# Mutating an antibody Fv against a MarR family regulator

The target was a DNA-binding MarR family transcriptional regulator from Actinomycetes, possibly just one domain of it.

Target sequence: MSETEIAPVEQLDAAGNLIQLSGLVQSIYARVSDRHDLTPVQAKLLCVLLSGPRGMAELAACFGVEKAALTGLMDRAEKRGLAERSAVPGNRRALQVNLTDAGRRAAKAFHADIGEALNGLMADLTAADREQFSTTMAGIIASCRTGAGPC

Starting Fv: VH: EVQLVESGGGLVKPGGSLRLSCAASGFEIEYAIMHWVRQTPEKRLEWVATIEALSGKTYFPDSVKGRFTISRDNAKNSLYLQMNSLRAEDTAVYYCARDLSILGEPKPHALDVWGQGTTVTVSS VL: DIVMTQTPLSLSVTPGQPASISCKSSQRLLNKLGNNYLNWYLQKPGQSPQLLIYYASDRLSGVPDRFSGSGSGTDFTLKISRVEAEDVGVYYCMQGIQTPLTFGGGTKVEIK

Folding the sequences together gives this model.
């Protein structure tokens, strides 16, 4: 009897809901990446490069790793014909990374699919609730970026 | 390879209007946060406008809010600044600039690519 | 608005000697994620500004390692370990933590 206490509905506070939502987002990202024959880190690399070429230092910072740790990711991306390394204009000692034409097509396809999949989390919300949720999320993100809010 | 080229500057009287253009190459402007920054004759740098990647949400300082509009045309890979009700204090060299920011990551609002600038002179 | 104050206003440096530029903000630039939203630019004579340092201390790819940024919160420093002729120009700091995005007044660096 002591362990038969039924939890009829799983109830989480806001922090617990954020943890669960984060896990769901990551699970969707992994599933969509796999559908496109990419690891999650490869998919991230392609999306990062959609805005143009990036230096190896900027990529290392983005992935939270040292430049040396990027080597394997870059070797695999280049072997698949998705990305290429070249010298930074005006500095032959620094490398930058850009998408190939095939990599750009793959990046756009993934970006569209991941966007549709994540928006699908909100499919059952009314238009009003979706707008309020989107606005609230944007406010939280902006507050953390500016340092003005409680984050 | 990444390049920004501004155009459309000129001499205009107070109260007038002017439209600046910025042609981008080497990247797709839709995926970048873009800014306009001006440099006054005293060489001070002032942020003027921002347009977010994808969503296109826009931001302005109070000094130009309501008078300036930022927009982009993804098909032409171009950024625009519409300036209305111009004042003498709007006299500056206007730069378009790309934000270093990466989609889905924290945004330093560091401007890693600048055009060469276009000069706007507001004078009676 | 966040006011950015640079010192000195100008600096004459013997080639090969170090230079140091201070930037102070009227509000903290450190966010809850641990980043200092302070950027440094150089504008060489007749050119547009170019980014050197972001997040207070991160060098943009291609920027020589003689440039280093440091500081946190409200007090930031750009150091050039050995000034070269190509380093001449006006240096600007900029805060990226909140709108309106604001720049320091600039520090002119010359070779004497």
């Amino acid at each position: 009897m002591s362990e038969t206490e039924i939890a009829p509905v799983e109830q989480l506070d806001a922090a617990g809901n954020l943890i669960q939502l984060s896990g769901l987002v990551q699970s969707i990202y992994a599933r969509v990446s796999d559908r496109h024959d990419l690891t999650p880190v490869q998919a991230k690399l392609l999306c990062v490069l959609l805005s143009g070429p990036r230096g190896m230092a900027e990529l290392a910072a983005c992935f939270g790793v040292e430049k040396a740790a990027l080597t394997g990711l870059m070797d695999r991306a280049e072997k698949r014909g998705l990305a290429e390394r070249s010298a930074v204009p005006g500095n032959r000692r620094a490398l930058q990374v850009n998408l190939t034409d095939a990599g750009r097509r793959a990046a756009k396809a993934f970006h569209a699919d991941i966007g549709e999949a994540l928006n699908g989390l909100m499919a059952d919300l009314t238009a009003a609730d979706r707008e309020q949720f989107s606005t609230t999320m944007a406010g939280i993100i902006a507050s953390c970026r500016t340092g003005a809010g409680p984050c | 390879e990444v390049q920004l080229v501004e155009s459309g500057g000129g001499l205009v009287k107070p109260g007038g209007s002017l439209r600046l253009s910025c042609a981008a190459s080497g990247f797709e402007i839709e995926y970048a946060i873009m800014h306009w920054v001006r440099q006054t004759p005293e060489k001070r740098l002032e942020w003027v406008a921002t347009i977010e990647a994808l969503s296109g949400k826009t931001y302005f300082p109070d000094s130009v809010k309501g008078r300036f509009t930022i927009s982009r045309d993804n098909a032409k890979n171009s950024l625009y600044l519409q300036m209305n009700s111009l004042r003498a204090e709007d006299t500056a060299v206007y730069y378009c600039a790309r934000d270093l920011s990466i989609l889905g990551e924290p945004k330093p609002h560091a401007l890693d690519v600048w055009g060469q600038g276009t000069t706007v002179t507001v004078s009676s | 608005d966040i006011v950015m104050t640079q010192t000195p206003l100008s600096l004459s440096v013997t080639p090969g000697q170090p230079a140091s530029i201070s930037c102070k903000s009227s509000q903290r630039l450190l966010n809850k994620l641990g980043n200092n939203y302070l950027n440094w630019y150089l504008q060489k004579p007749g050119q547009s500004p170019q980014l050197l340092i972001y997040y207070a201390s991160d060098r943009l790819s291609g920027v020589p390692d003689r440039f280093s940024g440091s500081g946190s919160g409200t007090d930031f420093t750009l150091k050039i370990s050995r000034v070269e002729a190509e380093d001449v120009g006006v240096y600007y700091c900029m805060q990226g933590i909140q709108t309106p995005l604001t720049f320091g007044g600039g520090t002119k660096v010359e070779i004497k």

The site took in helical residues from Lys44 to Cys62, the intervening Ser51 to Gly55 loop, Lys108 and His111, and the C-terminal stretch from Ser143 to Cys151. Target residues carry no prefix, while H: and L: mark the antibody's heavy and light chains, numbered sequentially along each chain. All structures and binding outcomes here came from prediction, not measurement. Each mutant was built on and compared with the parent, meaning the best design up to that point.

## 1. H:Glu52Tyr

H:Glu52, in CDR-H2, had no consistent contact with the target. The tyrosine mutant looked like a worse binder than the parent in the prediction and was dropped. It could not be placed reliably on the target, so the contacts offered no explanation.

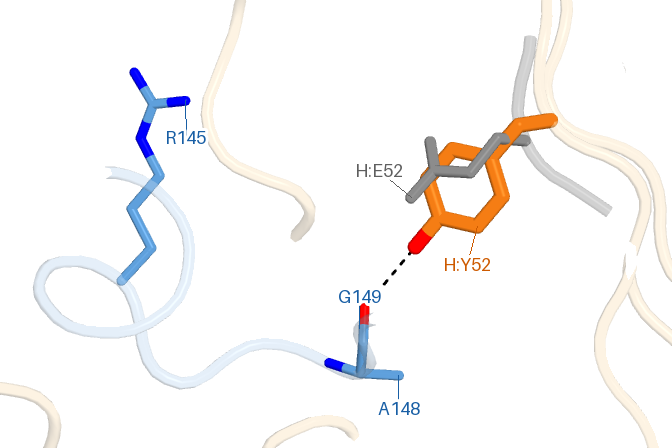
H:Glu52Tyr is shown with target Arg145, Ala148 and Gly149, with the old side chain gray, the new one orange and target residues blue. Here and below, any dashes link polar atoms that lie close in one sampled model; some don't hold up in repeat predictions, and the text doesn't count them.

## 2. L:Lys32Arg

L:Lys32, in CDR-L1, hydrogen-bonded to the backbone of Gly149 and Pro150 and rested against Pro150 and Cys151. Predicted binding after the mutation remained comparable, so the parent stayed. Arginine kept the Gly149 bond and lay against Gly147, Pro150 and Cys151, apparently one long cation standing in for another.

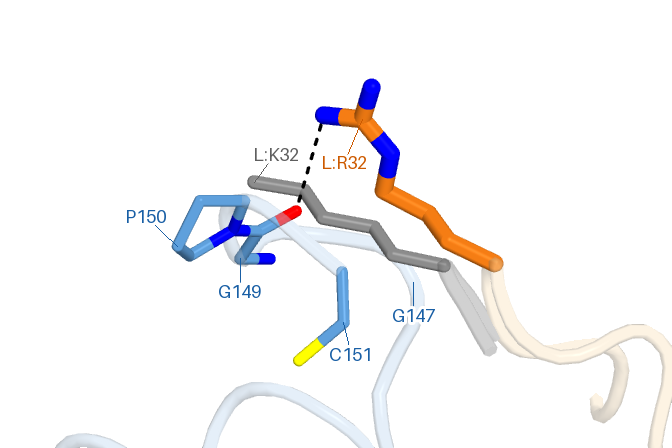
L:Lys32Arg is shown with target Gly147, Gly149, Pro150 and Cys151.

## 3. H:Ala32Arg

H:Ala32, in CDR-H1, only grazed Ser51. The arginine mutant was predicted to bind far worse and was discarded. No dependable binding geometry emerged, though a long, charged side chain may simply not have fitted where a methyl group had been.

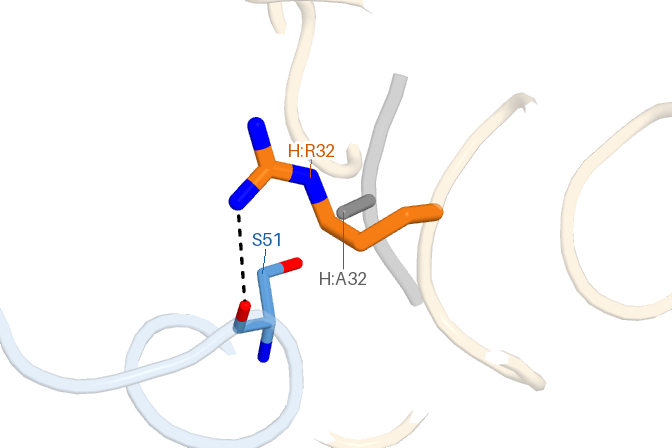
H:Ala32Arg is shown with target Ser51.

## 4. H:Glu105Tyr

H:Glu105, in CDR-H3, formed a salt bridge with Lys44 and touched Cys62. Tyrosine didn't move predicted binding, and glutamate was retained. The Fv shifted on the target, with the ring lying against Lys44 and Cys151. New packing may have offset the lost charge pair, but the shift blurred the comparison.

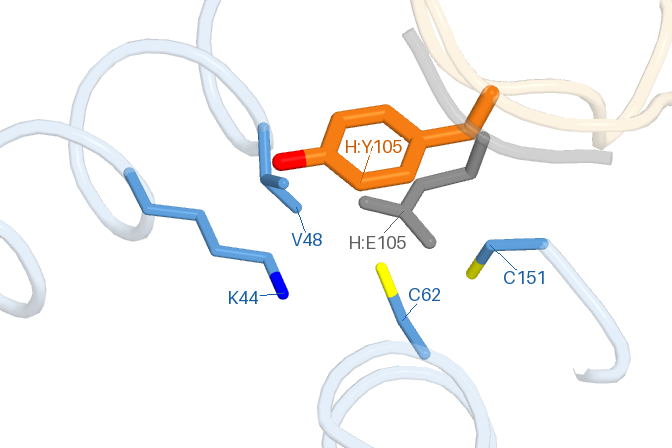
H:Glu105Tyr is shown with target Lys44, Val48, Cys62 and Cys151.

## 5. H:Ala32Trp

Here the alanine that brushed Ser51 became tryptophan. Computed binding got far worse, so alanine stayed. Again the complex was too uncertain to read contacts from. Since both a cation and a neutral aromatic fared badly, bulk was the likelier problem than charge.

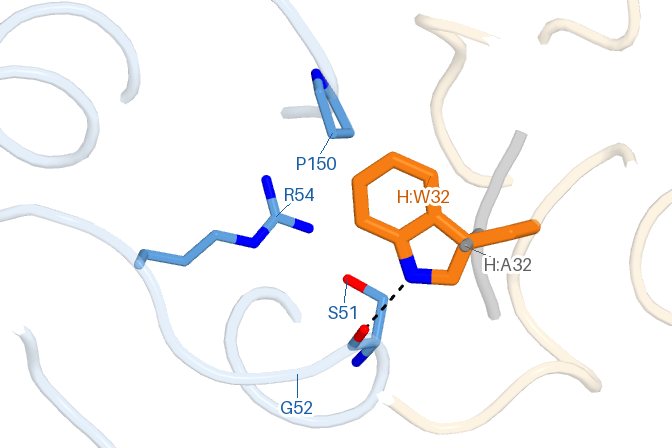
H:Ala32Trp is shown with target Ser51, Gly52, Arg54 and Pro150.

## 6. H:Leu54Asn

H:Leu54, in CDR-H2, leaned on His111. As modelled, the asparagine mutant looked neither better nor worse than the parent and was not kept. The polar side chain hardly reached His111, suggesting that the leucine contact had contributed little.

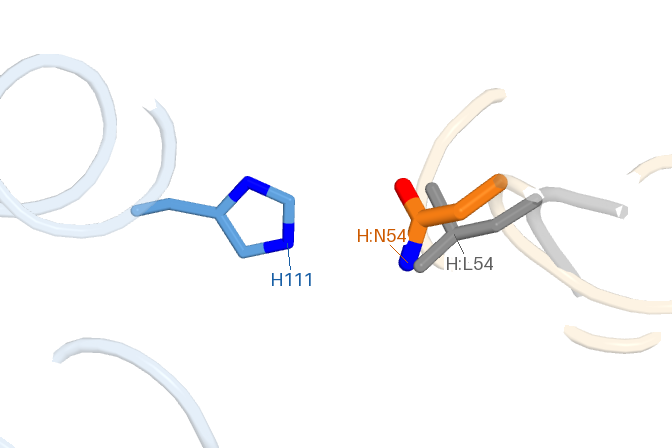
H:Leu54Asn is shown with target His111.

## 7. L:Lys32Ile

Isoleucine replaced the lysine that bonded to the Gly149 and Pro150 backbone and contacted Pro150 and Cys151. Predicted binding remained about the same, and the parent stood. Only packing against Cys151 survived, so the lysine's charge and hydrogen bonds seemed dispensable, perhaps because water competes well for an exposed tail.

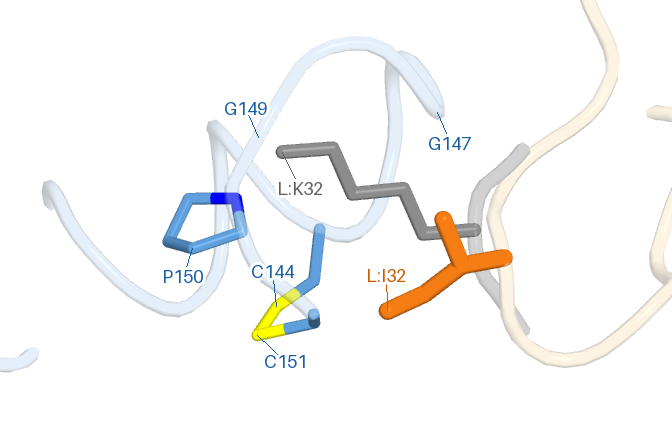
L:Lys32Ile is shown with target Cys144, Gly147, Gly149, Pro150 and Cys151.

## 8. H:Ile102Phe

H:Ile102, in CDR-H3, sat against Val48 and Cys62. The phenylalanine mutant was predicted to bind far better and became the parent.

The ring kept both contacts and added Arg54, Glu58 and Leu59. Elsewhere, H:Leu103 gained packing against Leu50, and L:Lys32 against Ser143. Phenylalanine probably filled a hollow that isoleucine had only partly occupied. Valine, leucine and cysteine offer a ring nonpolar surface, as can the methylene groups of arginine and glutamate.

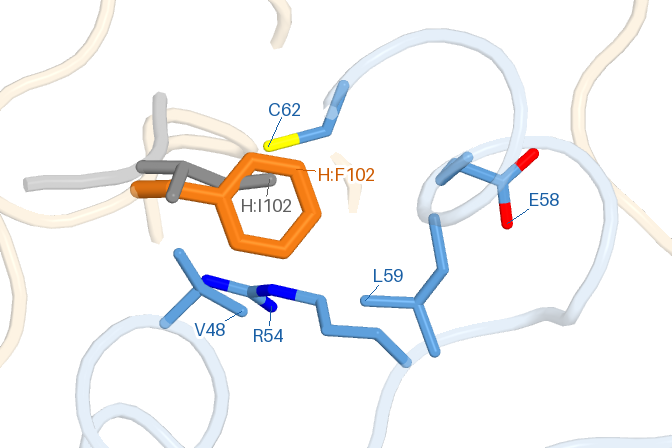
H:Ile102Phe is shown with target Val48, Arg54, Glu58, Leu59 and Cys62.

## 9. L:Ser61Thr

L:Ser61, in CDR-L2, touched Gly55, hydrogen-bonded to the Ala57 backbone, and bonded to Glu58 through both its backbone and side chain. Threonine made no real difference to expected binding and was not carried forward. It reproduced every contact, presumably because the hydroxyl was preserved and the extra methyl found nothing new.

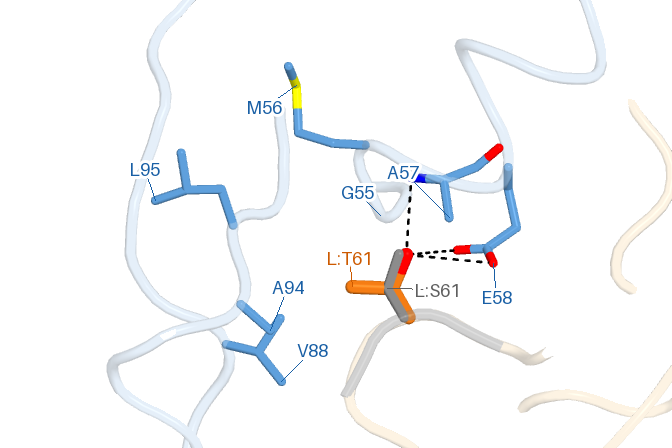
L:Ser61Thr is shown with target Gly55, Met56, Ala57, Glu58, Val88, Ala94 and Leu95.

## 10. L:Tyr54Ile

The framework residue L:Tyr54 lay against Glu58. With isoleucine there, predicted binding got worse, so tyrosine stayed.

Isoleucine merely skimmed Ala61, and H:Phe102 lost its contacts with Arg54, Glu58 and Leu59. New packing of H:Lys107 against Cys62 and L:Tyr55 against Ala61 evidently did not compensate. The tyrosine may have helped seat this part of the target around the phenylalanine.

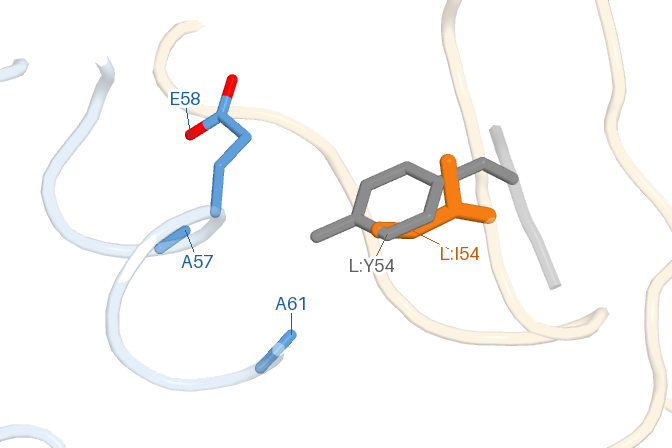
L:Tyr54Ile is shown with target Ala57, Glu58 and Ala61.

## 11. L:Asn31Asp

In this parent, L:Asn31 of CDR-L1 rested against Arg145. The aspartate mutant looked like a better binder in the prediction and took over as parent.

Aspartate kept that contact, while L:Tyr37 gained a hydrogen bond to Arg145 and L:Ile97 lost touch with Thr146. A negative charge of nearly the same shape plausibly suited the neighbouring arginine, although no salt bridge appeared.

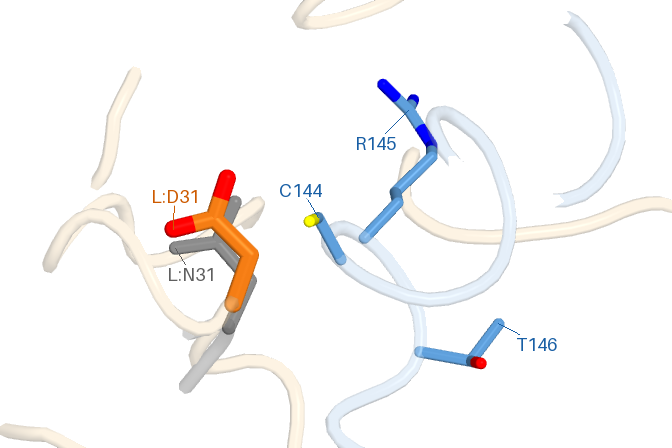
L:Asn31Asp is shown with target Cys144, Arg145 and Thr146.

## 12. H:Phe102Val

H:Phe102 contacted Val48, Arg54, Glu58, Leu59 and Cys62. Modelled binding deteriorated after the change to valine, and phenylalanine was retained. Valine reached only Val48, although H:Ser101 gained a backbone hydrogen bond to Arg54. Like isoleucine, this smaller, branched residue probably could not span the hollow.

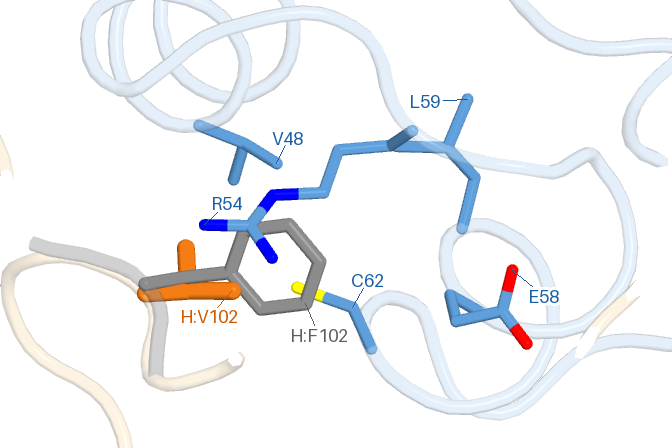
H:Phe102Val is shown with target Val48, Arg54, Glu58, Leu59 and Cys62.

## 13. H:Pro108Ile

H:Pro108, in CDR-H3, made no lasting contact with the target. The isoleucine mutant was predicted to bind better and became the parent. Isoleucine made no lasting contact either, so the interface did not explain the gain. Lifting proline's backbone constraint might have let the loop settle more favourably.

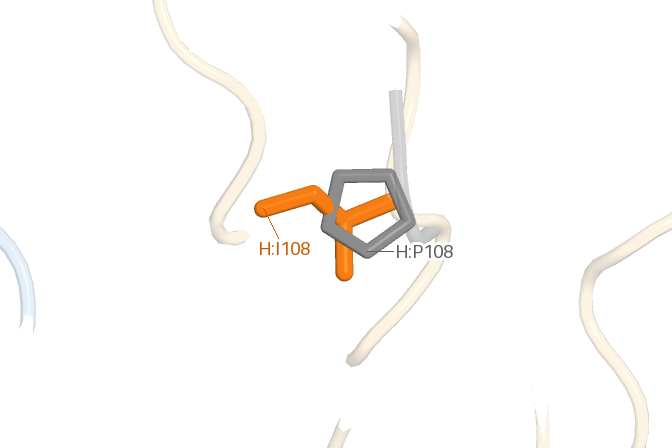
H:Pro108Ile is shown with no target residue near enough to draw.

## 14. H:Leu54Gln

By this point H:Leu54 only brushed His111. Glutamine left computed binding about where it was and was not adopted.

It hydrogen-bonded to His111, and the H:Ser101 backbone gained a bond to Arg54. Meanwhile, H:Arg98 lost its bond to the Pro53 backbone, H:Asp99 its backbone bond to Arg54, and L:Lys32 its contact with Ser143. These changes may have cancelled, or, as asparagine also suggested, contact with His111 mattered little.

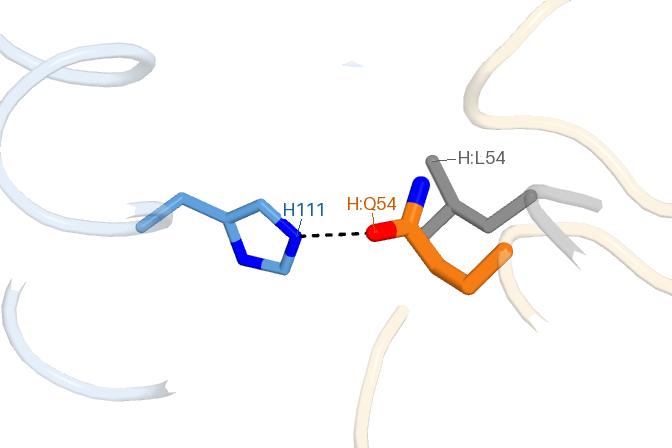
H:Leu54Gln is shown with target His111.

## The best design and what the target wants

The best design was H:Ile102Phe + H:Pro108Ile + L:Asn31Asp. It was predicted to bind far better than the starting Fv, with a confidently modelled interface.

Final Fv: VH: EVQLVESGGGLVKPGGSLRLSCAASGFEIEYAIMHWVRQTPEKRLEWVATIEALSGKTYFPDSVKGRFTISRDNAKNSLYLQMNSLRAEDTAVYYCARDLSFLGEPKIHALDVWGQGTTVTVSS VL: DIVMTQTPLSLSVTPGQPASISCKSSQRLLDKLGNNYLNWYLQKPGQSPQLLIYYASDRLSGVPDRFSGSGSGTDFTLKISRVEAEDVGVYYCMQGIQTPLTFGGGTKVEIK

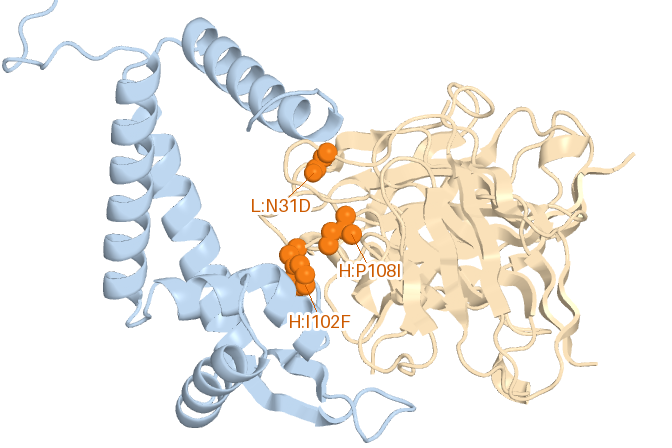
The whole final complex is shown with the target pale blue, the binder pale orange and the side chains that differ from the start as orange spheres.

Above all, the predictions favoured an aromatic ring at H:102, spanning Val48, Arg54, Glu58, Leu59 and Cys62, with L:Tyr54 kept against Glu58. They also favoured aspartate at L:31 beside Arg145, which took hydrogen bonds from L:Tyr37 and the backbones of H:Lys107, L:Gly96 and L:Ile97. At H:108 they preferred isoleucine to proline, for unclear reasons. The salt bridges from H:Glu28 to Arg104 and Lys108 and from H:Asp112 to Arg54 suited this basic surface but were never tested by mutation.

H:54, H:105, L:32 and L:61 tolerated the substitutions tried without gaining from them. The predictions argued against bulk at H:32, tyrosine at H:52, and smaller branched side chains in place of the rings at H:102 and L:54.